# Interface mutations in a minibinder against a Panacea domain-containing protein

The target was a bacterial Panacea domain-containing protein.

Target sequence: MTSIFDVAAYVLDKLGVMTTMKLEKLCYYSQAWSLVWDERRLFPERFEAWANGPVCPDLYHAHKGMFKITRGDIHGDPSNIDEDGTSTIRCPKR

Starting binder sequence: DRLSPASIRILDRLLRAMAESGEYFSDEELAAIFEEKVAYLVEHRGLSRERAERRMLEVLVAARRVVADARSPEQLDALYRRAGRDPAEWRRQ

The two are predicted to dock like this:
């Protein structure tokens, strides 16, 4: 089962360092597009409506107190979102 | 339990758009993705174009409830008008 941490790892592998709020937003969009295209949830973790937008509490706890985050700050396996191995992001292979 | 290859390509396009502009998909990009899904439904699922457009609009509305502040209401209005439907249909929900 894909987790939000696998998605976060994928996003950070692709884009590098970013604000923690941008990471939360990109994970949120990833779930939304899975619902649009595949008509199913990508990961089971749920978002809550916070003052500055949707936040996943599980992901928040991993970046709490940080303004910026990079790949090395979180655990996750980007290959869990793409079983076919067609993504070029997988070149470094874990 | 994984993204389809098409969904991975859409995610990559979103990441590129956010990296370049700091913005969600432009109106043009969103329309292109809409057309790609509609064409897929017609070609591979046997739907008429009208039914494929209706289904895509329905799933976009459903996904908006998950990501309400991620898409502007205006972008969704534009997709409804492109499909020949009244945006009031989704705004009533």
């Amino acid at each position: 089962m894909t987790s939000i941490f696998d998605v976060a790892a994928y996003v950070l592998d692709k884009l590098g360092v970013m604000t923690t709020m941008k990471l939360e937003k990109l994970c949120y969009y990833s779930q939304a597009w899975s619902l649009v295209w595949d008509e199913r949830r990508l990961f089971p973790e749920r978002f809550e409506a916070w003052a500055n937008g949707p936040v996943c509490p599980d992901l928040y706890h991993a970046h709490k107190g940080m303004f910026k985050i990079t790949r090395g700050d979180i655990h996750g396996d980007p290959s869990n979102i793409d079983e076919d191995g067609t993504s070029t992001i997988r070149c470094p292979k874990r | 339990d994984r993204l389809s290859p098409a969904s991975i390509r859409i995610l990559d396009r979103l990441l590129r758009a956010m990296a370049e502009s700091g913005e969600y998909f432009s109106d043009e990009e969103l329309a292109a993705i809409f057309e790609e899904k509609v064409a897929y439904l017609v070609e591979h699922r046997g739907l008429s174009r009208e039914r494929a457009e209706r289904r895509m609009l329905e799933v976009l509305v459903a996904a908006r409830r998950v990501v309400a502040d991620a898409r502007s209401p205006e972008q969704l209005d534009a997709l409804y008008r492109r499909a020949g439907r009244d945006p009031a249909e989704w705004r009533r929900q």

Every structure and effect reported here came from computational prediction rather than measurement.

## 1. K37V/R71Y

Checked in silico, K37V/R71Y looked like a downgrade from the starting design, which remained the running best. Binder Lys37, in helix 2, had lain against target Trp37 and hydrogen-bonded to its backbone, while binder loop residue Arg71 had touched target Trp33. The variant could not be placed reliably. A valine side chain cannot donate that hydrogen bond, but the effects of the two mutations were not separated.

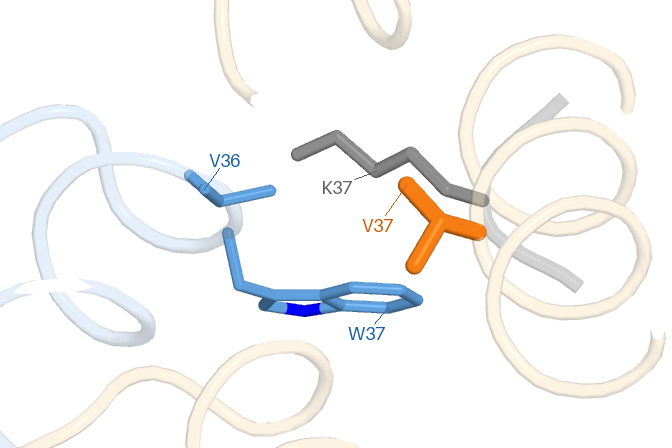
K37V laid onto the earlier pose near target Val36 and Trp37, with the old side chain gray, the new one orange and target residues blue. The close-ups each come from a single predicted structure, whose polar contacts are dashed; the text counts only contacts that most of the models share.

## 2. Y24F

The Y24F substitution was predicted to enhance affinity and was carried forward. Binder loop residue Tyr24 had contacted target Tyr29 and Trp33, hydrogen-bonding to the latter. Phe24, lacking the hydroxyl, kept only the Tyr29 contact, and binder Leu3 gained a backbone hydrogen bond with target Glu83. The hydroxyl was apparently dispensable, although the local contacts did not explain the improvement.

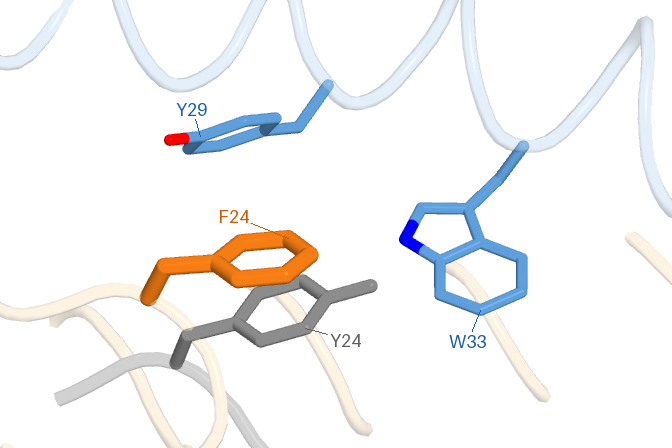
Y24F beside target Tyr29 and Trp33.

## 3. I33W

The bottom line on I33W was much poorer predicted binding than the running best. Binder Ile33, in helix 2, had rested against target Trp33, and the variant gave no dependable binding mode. The much larger indole probably did not fit between the helix and the target's own tryptophan.

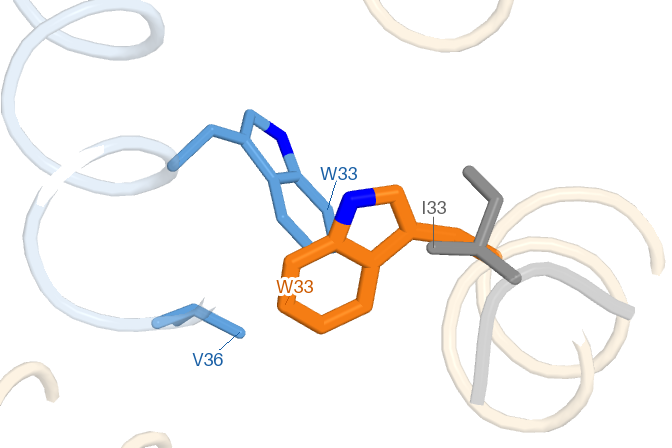
I33W laid onto the earlier pose, with target Trp33 and Val36.

## 4. F24Y/R55V

The F24Y/R55V variant was modelled as a far weaker binder than the running best. Binder Phe24 had contacted target Tyr29, and binder Arg55, in helix 3, had formed a salt bridge with target Glu39. The variant's placement was uncertain. Because F24Y merely restored the starting residue, replacing the charge pair with a neutral valine plausibly contributed, though the reversion may also have had a cost.

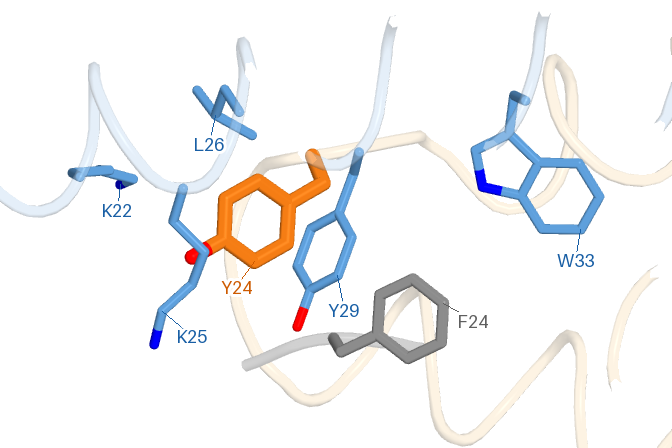
F24Y laid onto the earlier pose, with target Lys22, Lys25, Leu26, Tyr29 and Trp33.

## 5. L11Q/M18K

The L11Q/M18K mutant was classified by the prediction as affinity-reducing. In binder helix 1, Leu11 had touched target Ser30, and Met18 had nestled against target Lys25, Leu26 and Tyr29. No trustworthy arrangement emerged for the variant. An amide and a charge on this largely nonpolar helix face would be costly to remove from water, but neither mutation could be blamed individually.

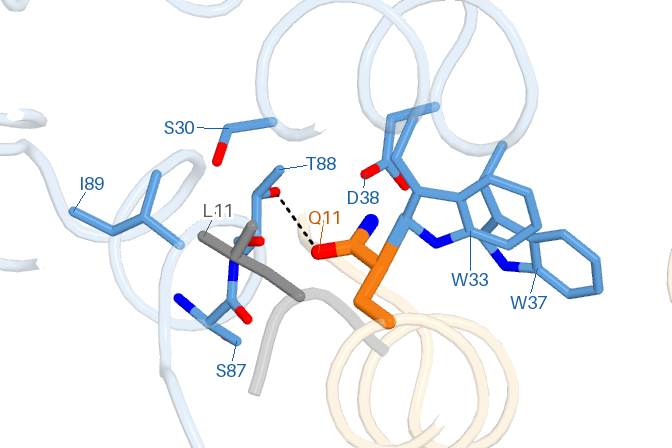
L11Q with nearby target residues including Ser30, Trp33, Trp37 and Asp38.

## 6. S7D

In short, S7D was expected to bind much worse than the running best. Binder Ser7, early in helix 1, had touched target Trp37 and hydrogen-bonded to target Asp38. The variant had no well-defined pose. Aspartate replaced a hydrogen-bond donor with a negative charge, which probably repelled the target carboxylate.

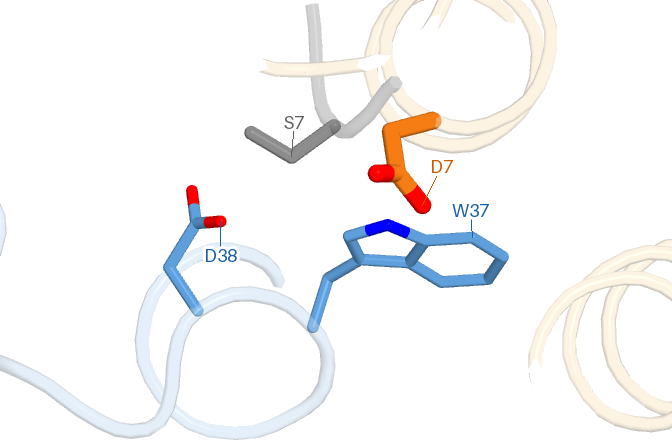
S7D laid onto the earlier pose, with target Trp37 and Asp38.

## 7. I10L

Evaluated in silico, I10L looked like a downgrade and was not kept. Binder Ile10, in helix 1, had leaned on target Trp37, whereas the variant could not be positioned with confidence. The two residues are equal in size but branch at different carbons, so the fit against the indole may have depended on shape.

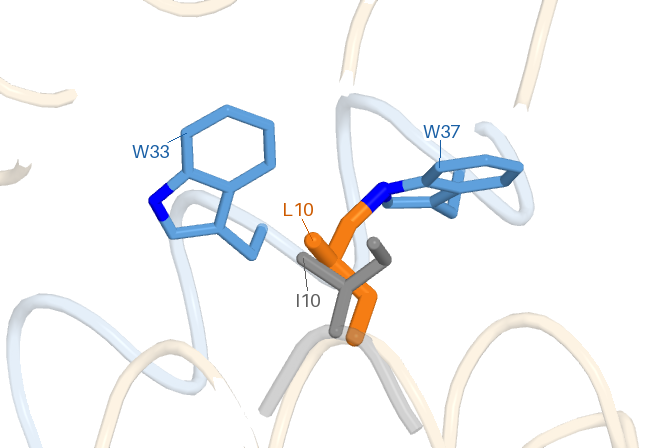
I10L beside target Trp33 and Trp37.

## 8. R71W

The R71W substitution enhanced predicted affinity and joined Y24F in the running best. Binder Arg71 had by then no consistent target contact, whereas Trp71 reached from its loop onto target Ala32 and Val36. An aromatic ring plausibly suited these small nonpolar side chains better than a flexible, charged residue. Binder Asp1 also gained a salt bridge with target Arg40, and binder Lys37 a hydrogen bond to the backbone of target Val36.

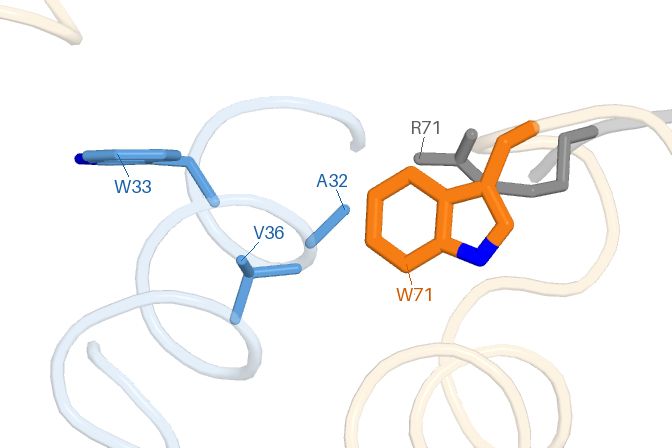
R71W with target Ala32, Trp33 and Val36.

## 9. L30V

On balance, L30V left predicted binding essentially unaffected and was not adopted. Binder Leu30, in helix 2, had no persistent target contact, while Val30 touched target Trp33. Binder Leu14 and Phe24 gained contacts with target Leu26, but binder Asp1 lost its interactions with target Arg40 and Leu42. These gains and losses may have cancelled.

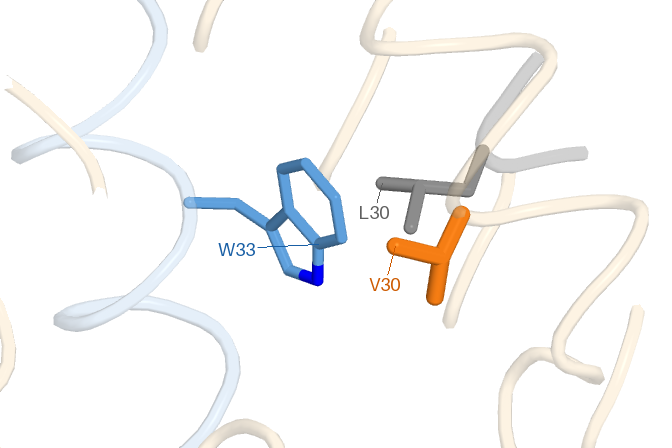
L30V beside target Trp33.

## 10. I8L/F24Y

The I8L/F24Y variant was about equal in computed binding to the running best, which was retained. In binder helix 1, Leu8 kept the contacts of Ile8 with target Tyr10 and Asp82 but lost target Ile81. Binder Tyr24 lay against target Lys25 and Tyr29 just as Phe24 had. Either ring therefore seemed acceptable in this background, although opposing effects of the two mutations could not be excluded.

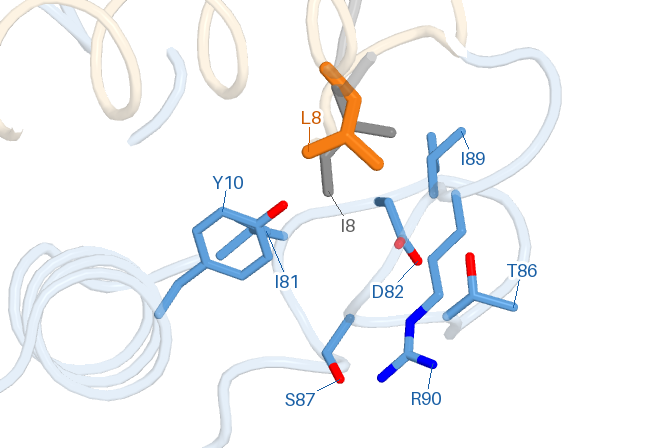
I8L with nearby target residues including Tyr10, Ile81 and Asp82.

## 11. V67N

The prediction classed V67N as strongly affinity-reducing. Binder Val67, in the loop after helix 3, had packed against target Tyr28, Gln31 and Ala32. Asn67 touched and hydrogen-bonded to Tyr28 but gave up the other two, and binder Asp1 lost contacts with target Thr2, Arg40 and Leu42. Polar bonds apparently could not replace the close nonpolar fit of valine.

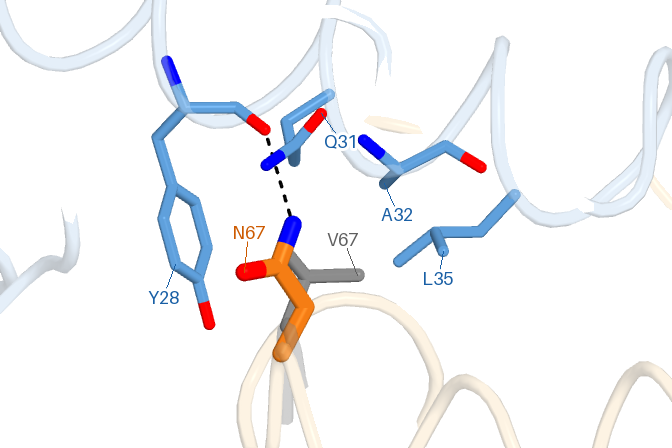
V67N with target Tyr28, Gln31, Ala32 and Leu35.

## 12. L60F/W71F

In brief, L60F/W71F was expected to bind far better, and it became the running best. Binder Leu60, in helix 3, and Trp71 had both contacted target Val36. Both phenylalanines did so too, although Phe71 no longer reached target Ala32.

Binder Phe25 now covered that alanine, binder Phe24 gained target Tyr28, and the backbone of binder Gly22 hydrogen-bonded to target Lys25. Binder Ala6 and Leu15 lost some packing. The two phenyl rings may have let the loop after helix 1 sit closer to the target, but neither mutation could be credited alone.

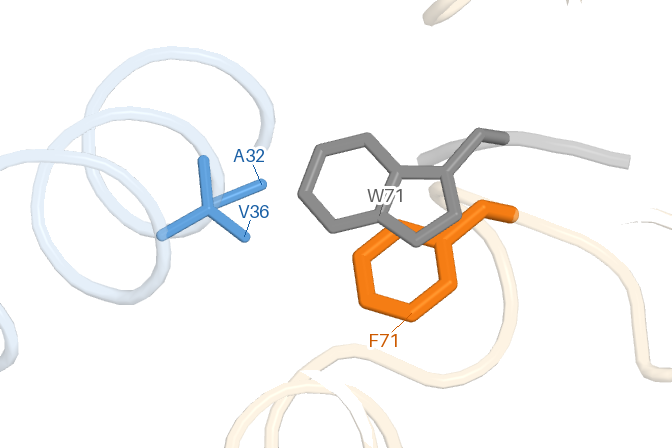
W71F beside target Ala32 and Val36.

## 13. L30V

The net result of L30V in the new background was poorer predicted binding. Neither leucine nor valine at this helix 2 position contacted the target consistently. Binder Leu3 lost its backbone hydrogen bonds with target Ile81 and Glu83, and binder Arg2 lost target Asp82, despite gains at binder Leu15 and Lys37. The effect was presumably indirect, and it showed that a previously neutral mutation could become costly as other positions changed.

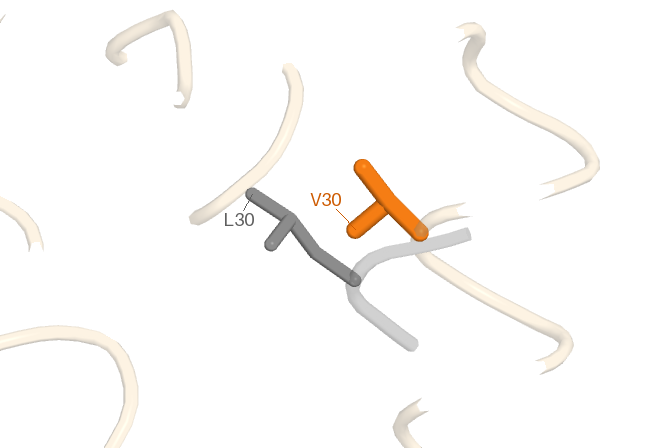
L30V, with no target residue near enough to be drawn.

## 14. L3D

The L3D substitution was predicted to reduce affinity sharply. Binder Leu3, in the N-terminal loop, had rested on target Leu42 while pairing its backbone with those of target Ile81 and Glu83. Asp3 held no stable contact, the binder shifted, and its Asp1 and Arg2 lost hydrogen bonds. New contacts from helix 1 did not compensate. The leucine probably anchored the loop in a way that a carboxylate could not.

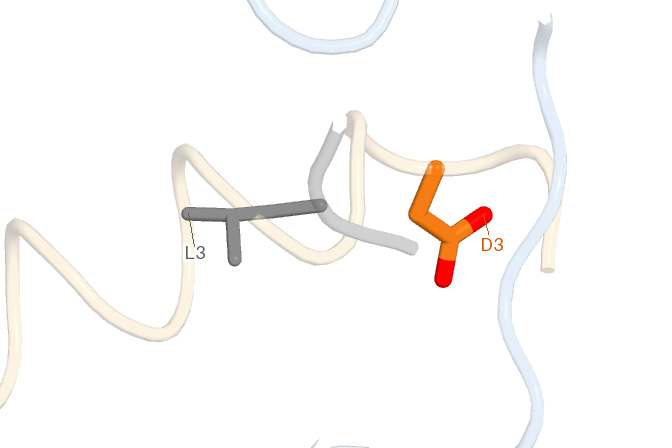
L3D with the old binder laid onto the new pose and no target residue near enough to be drawn.

## 15. L3H/A19V

The bottom line on L3H/A19V was much poorer modelled binding. Binder His3 lost the packing and backbone pairing of Leu3. In binder helix 1, the backbone of Ala19 had hydrogen-bonded to target Lys22, whereas Val19 only grazed target Leu15 in a shifted pose. The resemblance to L3D suggested that losing the leucine contributed, but A19V was not tested alone.

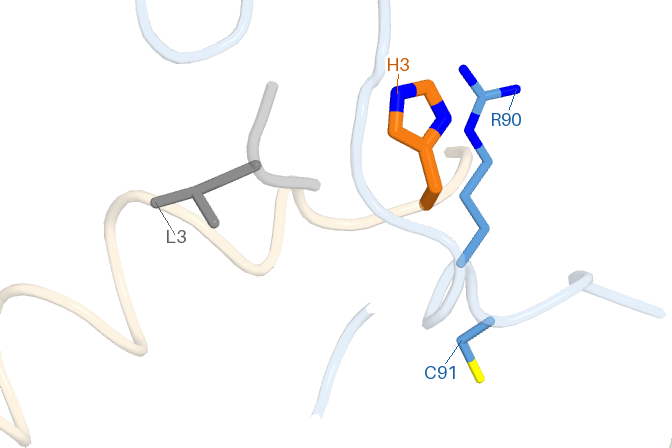
L3H with the old binder laid onto the new pose, near target Arg90 and Cys91.

## 16. P5G

The P5G variant was predicted to be a far weaker binder than the running best. Binder Pro5, at the start of helix 1, had only brushed target Glu83, Asp84 and Thr86, and Gly5 only brushed Glu83. Nevertheless, the binder moved, and its Asp1 and Arg2 lost hydrogen bonds to target Thr2, Arg40 and Asn80. Direct contacts explained little. Rigid proline may have oriented the preceding loop, which flexible glycine would leave freer to move.

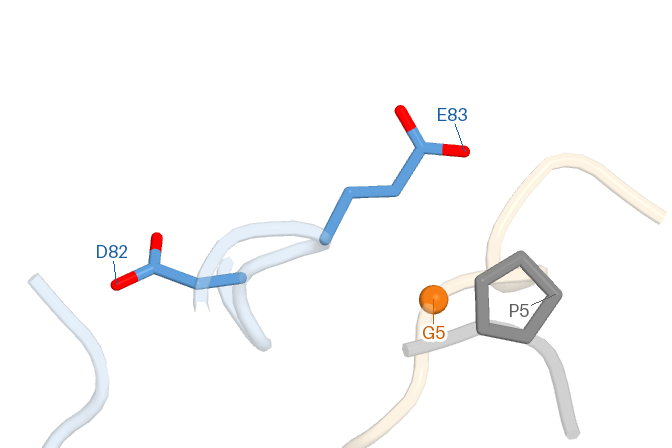
P5G with the old binder laid onto the new pose, near target Asp82 and Glu83.

## 17. L14F

The computed classification for L14F was strongly affinity-reducing. Binder Leu14, in helix 1, had contacted both target Tyr29 and Trp33, while Phe14 kept only Tyr29. Binder Ser7 lost its hydrogen bonds to target Trp33, and binder Lys37 its salt bridge with target Glu39. The larger, flatter side chain probably disturbed the fit around the tryptophan.

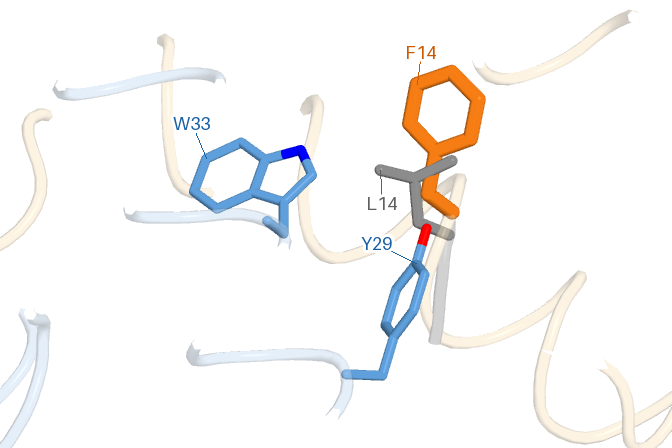
L14F beside target Tyr29 and Trp33.

## 18. R2K/L3Q

Put briefly, R2K/L3Q was expected to bind worse than the running best. Binder Arg2 had hydrogen-bonded to target Arg40 and Asn80 and lain along target Asp82 and Glu83. In the displaced pose, Lys2 made no lasting contact, and binder Gln3 traded the interactions of Leu3 for a glancing touch on target Gly85. Lysine kept the charge but not the guanidinium group, and glutamine made the leucine site polar, so either mutation could have loosened the loop.

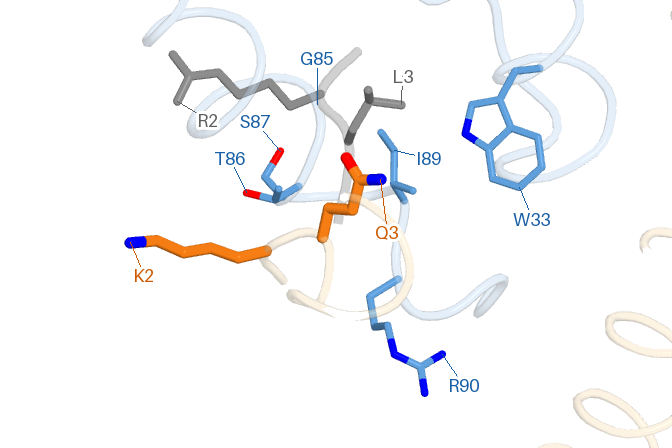
R2K/L3Q with the old binder laid onto the new pose, near target residues including Trp33, Gly85, Thr86 and Ser87.

## 19. L3N/A70W

Checked in silico, L3N/A70W looked like a large downgrade, and the running best stood. Binder Leu3 had engaged target Leu42, Ile81 and Glu83, while binder loop residue Ala70 had scarcely reached target Tyr28 and Ala32. No reliable complex was obtained for the variant. Asparagine probably weakened the N-terminal anchor and tryptophan may have crowded the other loop, but their shares were unknown.

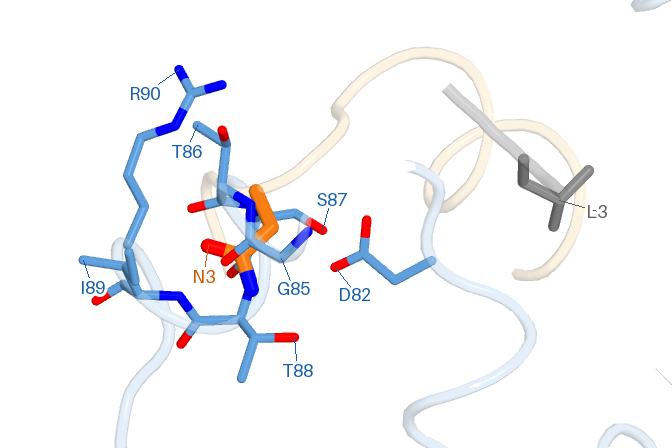
L3N laid onto the earlier pose, near target residues including Asp82, Gly85, Thr86 and Ser87.

## The final design and the target's preferences

The overall best was variant 12, which carried Y24F/L60F/R71F relative to the starting design and was predicted to bind far better than it, with a confidently modelled interface.

Final binder sequence: DRLSPASIRILDRLLRAMAESGEFFSDEELAAIFEEKVAYLVEHRGLSRERAERRMLEVFVAARRVVADAFSPEQLDALYRRAGRDPAEWRRQ

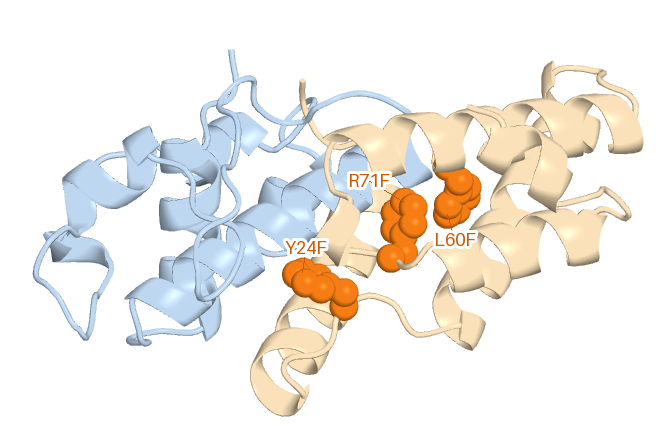
The whole final complex, with the target pale blue, the binder pale orange and side chains that differ from the start as orange spheres.

The predictions favored a closely fitted nonpolar surface along the target helix from Lys25 to Trp37. On the binder, this meant aliphatic Ile10, Leu11, Leu14, Met18 and Ile33 around target Tyr29 and Trp33, and Val67 against target Tyr28, Gln31 and Ala32. Aromatic rings were favored at binder position 24, near target Tyr29, and as a phenylalanine pair at binder positions 60 and 71 on target Val36.

They also favored an anchored binder N-terminus, with Arg2 hydrogen-bonding to the target, Leu3 on target Leu42 and Pro5 starting the helix. The target's acidic Asp38 and Glu39 were best matched by a small neutral donor at binder position 7 and, on the less direct evidence of paired mutations, by positive side chains at binder positions 37 and 55.

The predictions argued against polar replacements for binder Leu3, Val67 or the Leu11 and Met18 pair, a negative charge at binder position 7, and glycine at position 5. They likewise disfavored bulky aromatics at binder positions 14 and 33, and even the conservative mutations I10L and, in the final background, L30V.